Study questions on a computed binder for an M67 family metallopeptidase

The target is an M67 family metallopeptidase from Chloroflexota, a member of a family of metal-dependent proteases; the chain shown may be one domain of it. The binder is a minibinder of 80 residues. Each chain is numbered from its own first residue.

Target sequence: MFSINNEHKQEIISHALEENPNECCGILVGKDGVVDKVRRMTNTAASPYRYDMDPSELMNILDSEYENSENELVAIYHSHTHSEAYPSDTDVRLAPTSFFPDAFYILVSLLDKDNPDVRSFRIEDGIVKEEELGID

Starting binder sequence: MSEEELEEASQLVKRLFRVYRELRKIYRNNPSSSDSDEIEELKALLKKYKKELKEYADGNYNIETLIAMAEILLEKMDQQ

Folding the sequences together gives this model.
Amino acid sequence: MFSINNEHKQEIISHALEENPNECCGILVGKDGVVDKVRRMTNTAASPYRYDMDPSELMNILDSEYENSENELVAIYHSHTHSEAYPSDTDVRLAPTSFFPDAFYILVSLLDKDNPDVRSFRIEDGIVKEEELGID
Amino acid sequence: MSEEELEEASQLVKRLFRVYRELRKIYRNNPSSSDSDEIEELKALLKKYKKELKEYADGNYNIETLIAMAEILLEKMDQQ
Repeated sequence: MFSINNEHKQEIISHALEENPNECCGILVGKDGVVDKVRRMTNTAASPYRYDMDPSELMNILDSEYENSENELVAIYHSHTHSEAYPSDTDVRLAPTSFFPDAFYILVSLLDKDNPDVRSFRIEDGIVKEEELGID
Repeated sequence: MSEEELEEASQLVKRLFRVYRELRKIYRNNPSSSDSDEIEELKALLKKYKKELKEYADGNYNIETLIAMAEILLEKMDQQ
């Protein structure tokens, strides 16, 4: 289990709502599994159905976070605009070739835009394991 | 992609990214202060894993992204 505070959760939700009807994406960075910051990223797919992270943007964020705070990636998040907060078949298929094998996956569902659902998972060997998201 | 190919691709991604992060750290920390033999060894490993990983890249966005990141780093280092 890992945890975020309410400000982290609200930042992720705000990002998802601002980018709707496109999916949003970003990362959470911190140390030893403790989240320090939410860093928004650009969805280069510009799509309501998938996300792609820009490699240069990702590198710049990770370098800055490590240099300034020794932060590393803890989680990747993205939003689903028309489905539940659960990894898609595509998310599961791509997970084995992720270069962040220890990352948590945070999904935001905008099915109910007044009450967005936020859930977290690990994806190991094609198996989705929901992790309880602690809110501090 | 077969199960065997997926496992090989997964391992290559992990190896490449680990070398990439180390080499990028050296690049950011002023490469003139680092052992030039270590830099050349890491560059060679990065090039090797990048080449091997290209065999699995067809339409896999994670793999294509990592290859692009490696190419950018190598190009920046060659300009020094």

The starting design has three helices, and it meets the target with helix 1, helix 3 and the loop just before helix 3. In the modelled complex, the binder's F17, T65, L66 and M69 gather around the target's F99, with P55 and M59 close by. Further along helix 1, the binder's R24 and R28 both form salt bridges with the target's D63, and R21 forms one with E72. At the other end of the site, the binder's L6 and S10 meet the target's P96, while N60 and N62 reach the loop around T97. Helix 2 makes no listed contact with the target.

Every structure and every verdict below comes from a prediction model's view of the interface, not from a lab measurement. Whether any of these designs really binds is unknown. Each round changes the working design, meaning the best one so far, and is judged against it.

Round 1. The binder's R24, on helix 1, becomes glutamine. Does the R24Q variant still hold onto the target as well as before?

Result: Yes, and the model predicts much better binding. R24Q joins the working design. R24 packed against the target's M59 and D63 and formed a salt bridge with D63. Q24 still packs on D63, and its side chain now hydrogen-bonds to the backbone of M59. Nearby, the binder's F17 also gains packing on L62. One charge for D63 is gone, but R28 is still there to supply another, which may be why the loss is affordable.

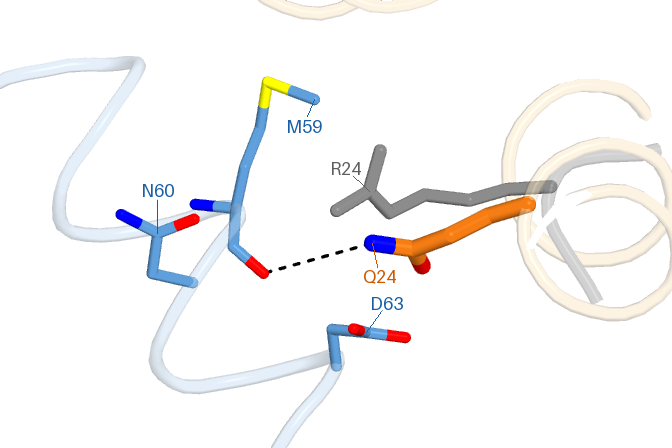
R24Q, with the old side chain in gray, the new one in orange and the target's M59, N60 and D63 in blue. Only one of the repeated predictions is pictured each time, with dashes for its possible hydrogen bonds; the text counts only contacts that most of the models share.

Round 2. Two helix 3 residues change together: L66V and A68V. Hypothetically, would this pair make the binder worse at binding the target or better?

Result: Worse, by a large margin in the prediction, so the working design stays as it was. Both positions keep their partners: V66 still packs on the target's F99 and V68 on P55. The losses are on helix 1, where L6 no longer packs on P96, V13 on F99, or F17 on L62. S10 gains packing on P96 and K76 a salt bridge with D63, without rescuing the result. Perhaps the changed bulk on helix 3 shifts how the binder sits; the pair can't be split to say which mutation matters more.

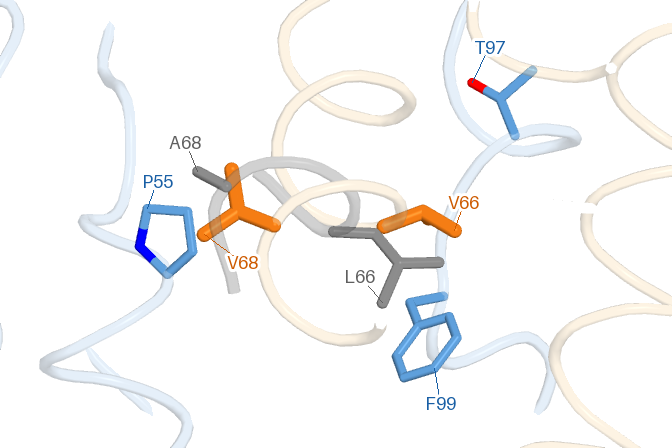
L66V and A68V beside the target's P55, T97 and F99.

Round 3. The binder's F17, on helix 1, gains a hydroxyl group. Suppose F17Y were present. Would this binder become a poorer binder of the target?

Result: Yes, a poorer one, according to the model, and F17Y is not kept. F17 packed on the target's L62, F99 and F100; Y17 keeps the two phenylalanines but loses L62. Q24 picks up a hydrogen bond to D63, which does not make up the difference. A likely reason is that the added hydroxyl is polar and suits these greasy surroundings less well than a plain ring.

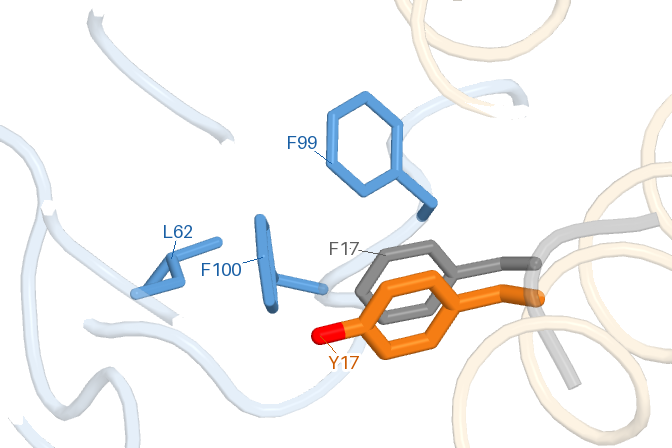
F17Y beside the target's L62, F99 and F100.

Round 4. Four mutations arrive at once: V13Q and F17V on helix 1, N60Y in the loop before helix 3, and L66W on helix 3. Would this variant bind the target less well than the working design?

Result: Yes, far less well, by the model's estimate, and the working design is unchanged. Before, V13 packed on the target's T97 and F99, F17 on L62, F99 and F100, and L66 on F99, while N60 hydrogen-bonded to T97. For the variant, the model cannot settle on a reliable placement, so there are no new contacts to read. With four changes made together, no single one can be blamed.

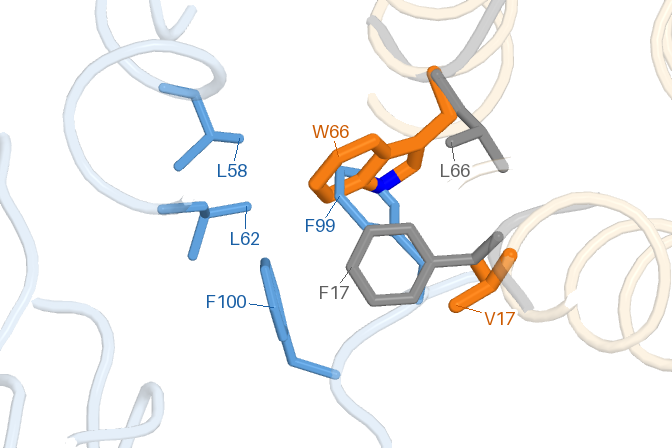
F17V and L66W, with the variant laid onto the earlier design's pose, near the target's L58, L62, F99 and F100.

Round 5. The binder's Y61, at the start of helix 3, loses its hydroxyl group. True or false: relative to the working design, Y61F would favor binding to the target.

Result: False; it is predicted to disfavor binding, and the working design keeps Y61. Y61 packed on the target's R50 and D52 and hydrogen-bonded to R50. F61 packs on D52 and M53 instead and has no hydroxyl with which to make that bond. Elsewhere, R21 gains a salt bridge with E72 and F17 loses L62. The missing hydrogen bond may contribute, but with contacts both gained and lost, the cause stays open.

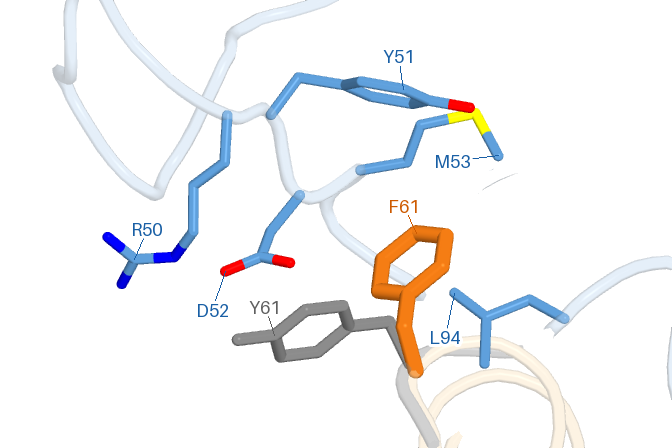
Y61F beside the target's R50, Y51, D52, M53 and L94.

Round 6. The binder's L66, on helix 3, is exchanged for a long, positively charged residue. Does the L66R variant still hold onto the target as well as before?

Result: No, it is predicted to hold on far less well, and L66 stays. L66 packed on the target's F99. With R66 the model finds no placement it can trust, so the replacement's contacts cannot be described. The probable reason is that a charged side chain is a poor substitute for a greasy one against an aromatic ring.

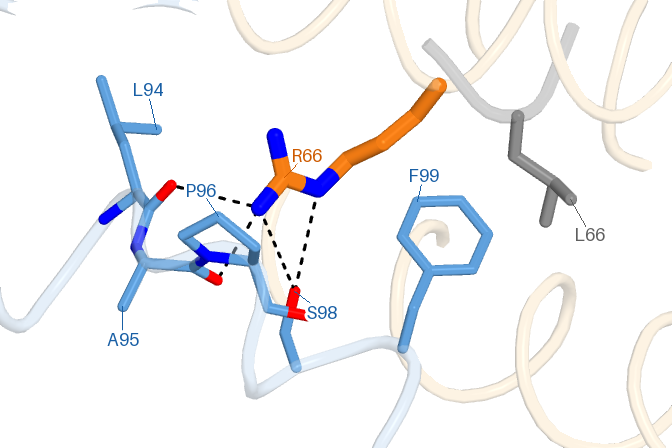
L66R near the target's L94, A95, P96, S98 and F99.

Round 7. The binder's T65, one position earlier on helix 3, becomes leucine. Hypothetically, would T65L make this binder worse at binding the target or better?

Result: Better, the model expects, and T65L is carried forward. T65 packed on the target's P55 and F99. L65 keeps both and adds M53 and L58. Q24 gains a hydrogen bond to D63 and N62 one to T97, while F17 loses L62 and Y61 loses its contacts with R50. The larger, fully nonpolar side chain probably suits this greasy patch better than threonine.

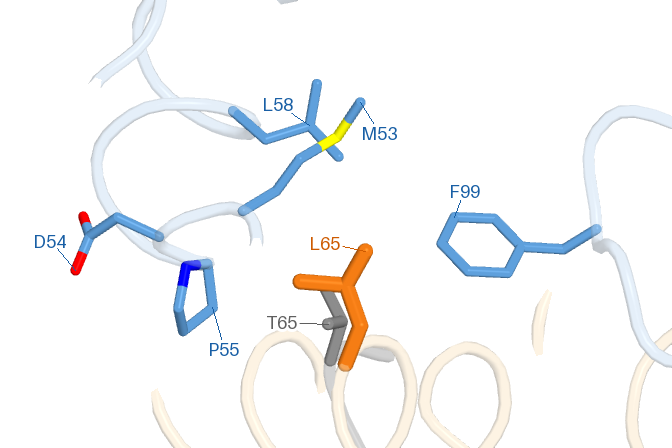
T65L beside the target's M53, D54, P55, L58 and F99.

Round 8. The binder's K25, on helix 1, is swapped for another positively charged residue. Suppose K25R were present. Would this binder become a poorer binder of the target?

Result: No, about as good as before in the prediction, so the working design does not change. Neither K25 nor R25 keeps a lasting contact with the target. N62 loses its hydrogen bond to T97, yet the verdict hardly moves. The swap preserves the charge, in keeping with a small effect.

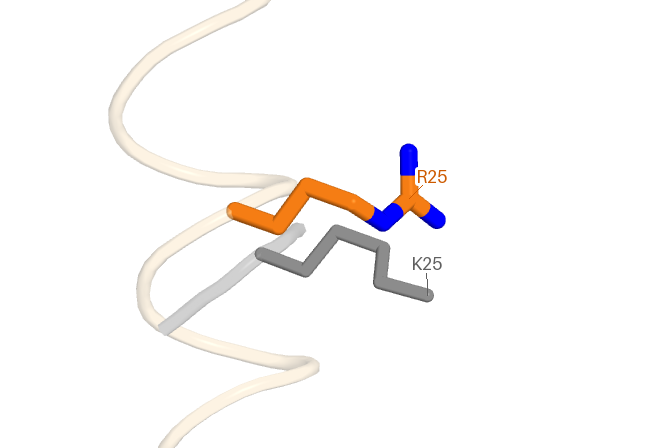
K25R, with no target residue close enough to be drawn.

Round 9. The binder's S36, in the loop between helices 1 and 2, becomes arginine. Would the S36R variant bind the target less well than the working design?

Result: No, about as well, the model suggests, and S36 remains. Neither side chain has a steady contact with the target, and no other contact changes. A residue away from the interface has little direct means of altering it.

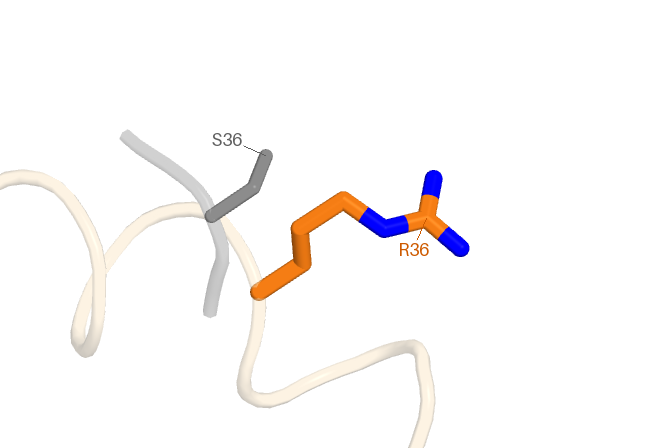
S36R, with no target residue close enough to be drawn.

Round 10. Two mutations come together: K14A on helix 1 and N60D in the loop before helix 3. True or false: relative to the working design, the pair would favor binding to the target.

Result: True, as a prediction, and both are carried forward. Position 14 has no steady contact with the target before or after. N60 packed on the target's L94 and hydrogen-bonded to T97; D60 keeps the hydrogen bond and packs on T97 instead. That is a modest exchange, and it does not clearly explain the gain. Nor does it show how the credit divides between the two.

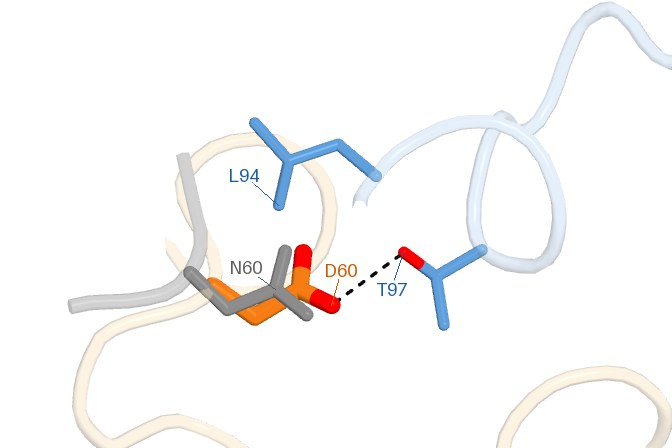
N60D beside the target's L94 and T97.

Round 11. The binder's E40, on helix 2, has its charge reversed. Does the E40K variant still hold onto the target as well as before?

Result: Yes, just as well, by the model's reckoning, and E40 stays. Neither E40 nor K40 makes a steady contact with the target. Even a full reversal of charge seems to matter little at this distance.

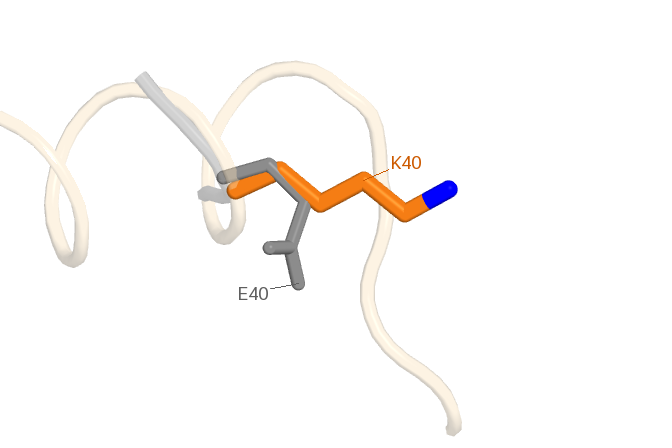
E40K, with no target residue close enough to be drawn.

Round 12. Four mutations are combined: E3P and K25R on helix 1, with I39V and L46V on helix 2. Hypothetically, would this set make the binder worse at binding the target or better?

Result: Better, the model predicts, and all four join the working design. Positions 3, 39 and 46 have no steady target contact before or after. K25 only grazed the target's Y66, whereas R25 packs against it; meanwhile R28 gives up its own packing on Y66. It is tempting to credit R25, but K25R alone made little difference in an earlier background. The contacts leave the source of the gain unexplained.

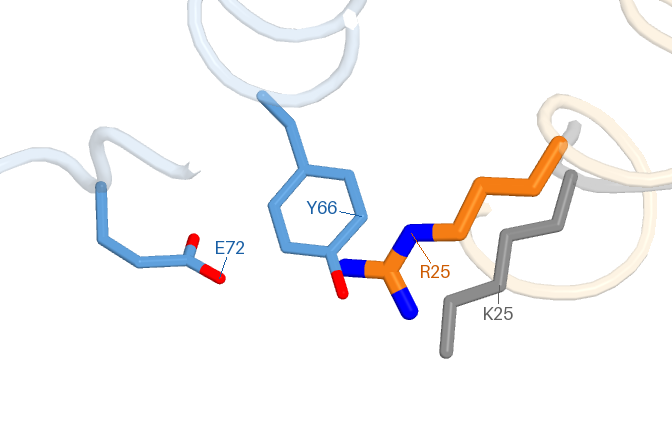
K25R beside the target's Y66 and E72.

Round 13. The binder's K76, towards the end of helix 3, is cut back to a small side chain. Suppose K76A were present. Would this binder become a poorer binder of the target?

Result: No, about as good as before, on the model's view, and K76 is retained. K76 had only a passing contact with the target's N60, and A76 has none that lasts. So little was in place that little could be lost.

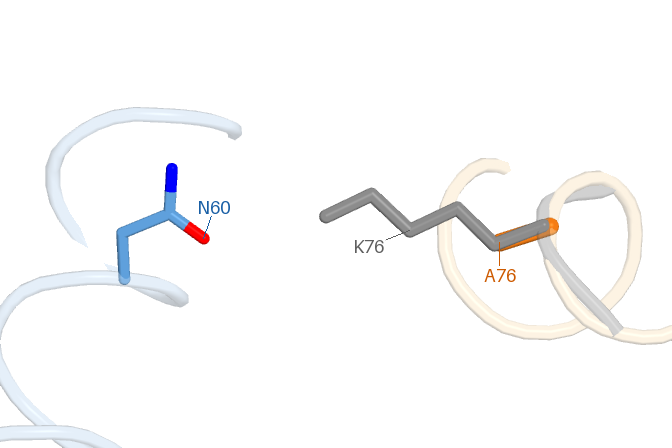
K76A near the target's N60.

Round 14. The binder's Y61 is tested again, this time as a small polar residue. Would the Y61S variant bind the target less well than the working design?

Result: No, about as well, the model estimates, and Y61 stays. Y61 packed on the target's D52 and L94, and its side chain hydrogen-bonded to the backbone of M53. S61 merely brushes D52 and L94. In the same model, D60 gains packing on L94 and L65 on M53, which may offset the loss.

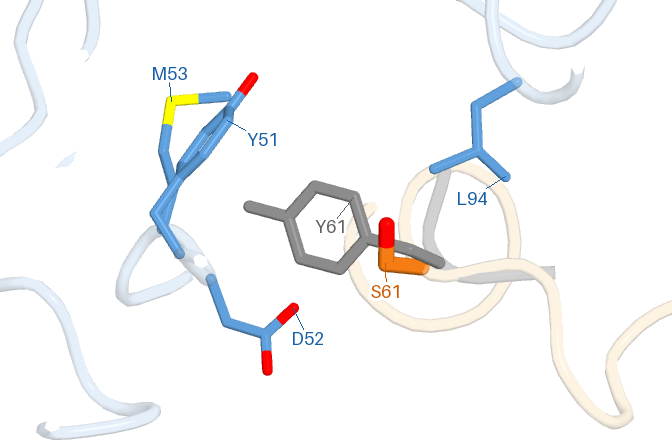
Y61S beside the target's Y51, D52, M53 and L94.

Round 15. Two arginines on helix 1 change together: R25V and R28H. True or false: relative to the working design, the pair would favor binding to the target.

Result: False; binding is predicted to be essentially unaffected, and both arginines stay. V25 still packs on the target's Y66, as R25 did. R28 packed on D63 and E67 and formed a salt bridge with D63; H28 keeps the packing and has a hydrogen bond to D63 in place of the salt bridge. R21 also gains packing on L62. The preserved contacts fit the flat result.

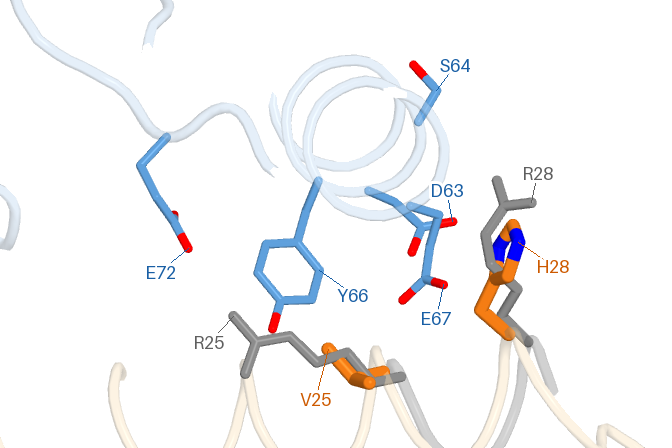
R28H and R25V near the target's D63, S64, Y66, E67 and E72.

Round 16. The binder's N30, in the loop after helix 1, becomes serine. Does the N30S variant still hold onto the target as well as before?

Result: Yes, just as well, in the model's judgment, and N30 stays. Neither residue has a steady contact with the target, and no contact changes elsewhere. One small polar side chain has replaced another, away from the interface.

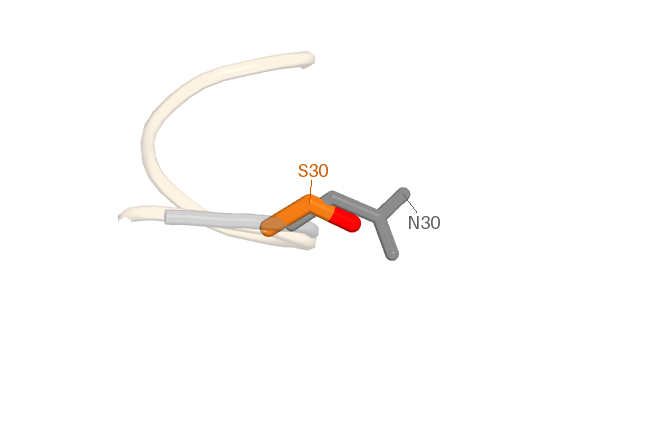
N30S, with no target residue close enough to be drawn.

The best design overall is therefore the one that entered round 13. It carries R24Q, T65L, K14A, N60D, E3P, K25R, I39V and L46V, and is predicted to bind far better than the starting design.

Final binder sequence: MSPEELEEASQLVARLFRVYRELQRIYRNNPSSSDSDEVEELKALVKKYKKELKEYADGDYNIELLIAMAEILLEKMDQQ

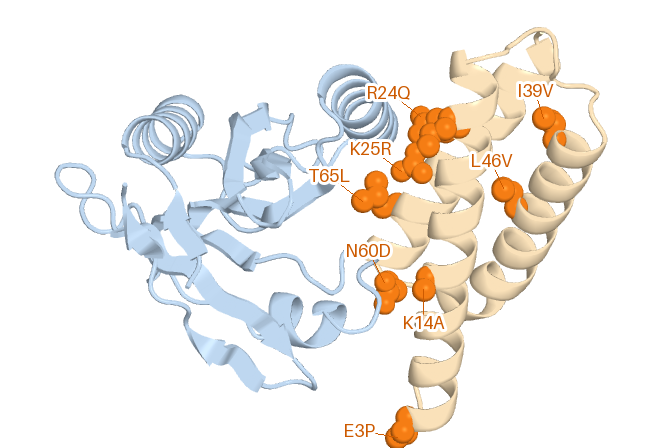
The whole final complex, with the target in pale blue, the binder in pale orange and the side chains that differ from the start as orange spheres.

What does this target want from a binder? The predictions favor a greasy core around the target's F99, P55, L58 and M59, filled from the binder's F17, L65, L66 and M69. At position 65, leucine is favored over threonine. At 17, phenylalanine is favored over tyrosine. At 66, leucine should stay: arginine alone is predicted to be very harmful, and valine and tryptophan appear only in combinations that fare badly.

Around this core, polar side chains do the work. Glutamine at 24 is strongly favored over arginine beside M59 and D63. Position 28 should keep a partner for D63; arginine serves, and histidine looks comparable, though it was tested only alongside R25V. Near T97, N62 and D60 supply hydrogen bonds, but the benefit of aspartate at 60 is not separated from K14A. Position 61 remains unsettled, since phenylalanine looks worse and serine about equal, in different backgrounds.

The main things to avoid are charge at 66, an added hydroxyl at 17, and several simultaneous changes to the core. Single swaps at positions 30, 36 and 40, away from the target, are predicted to change little, so the interface itself deserves attention first.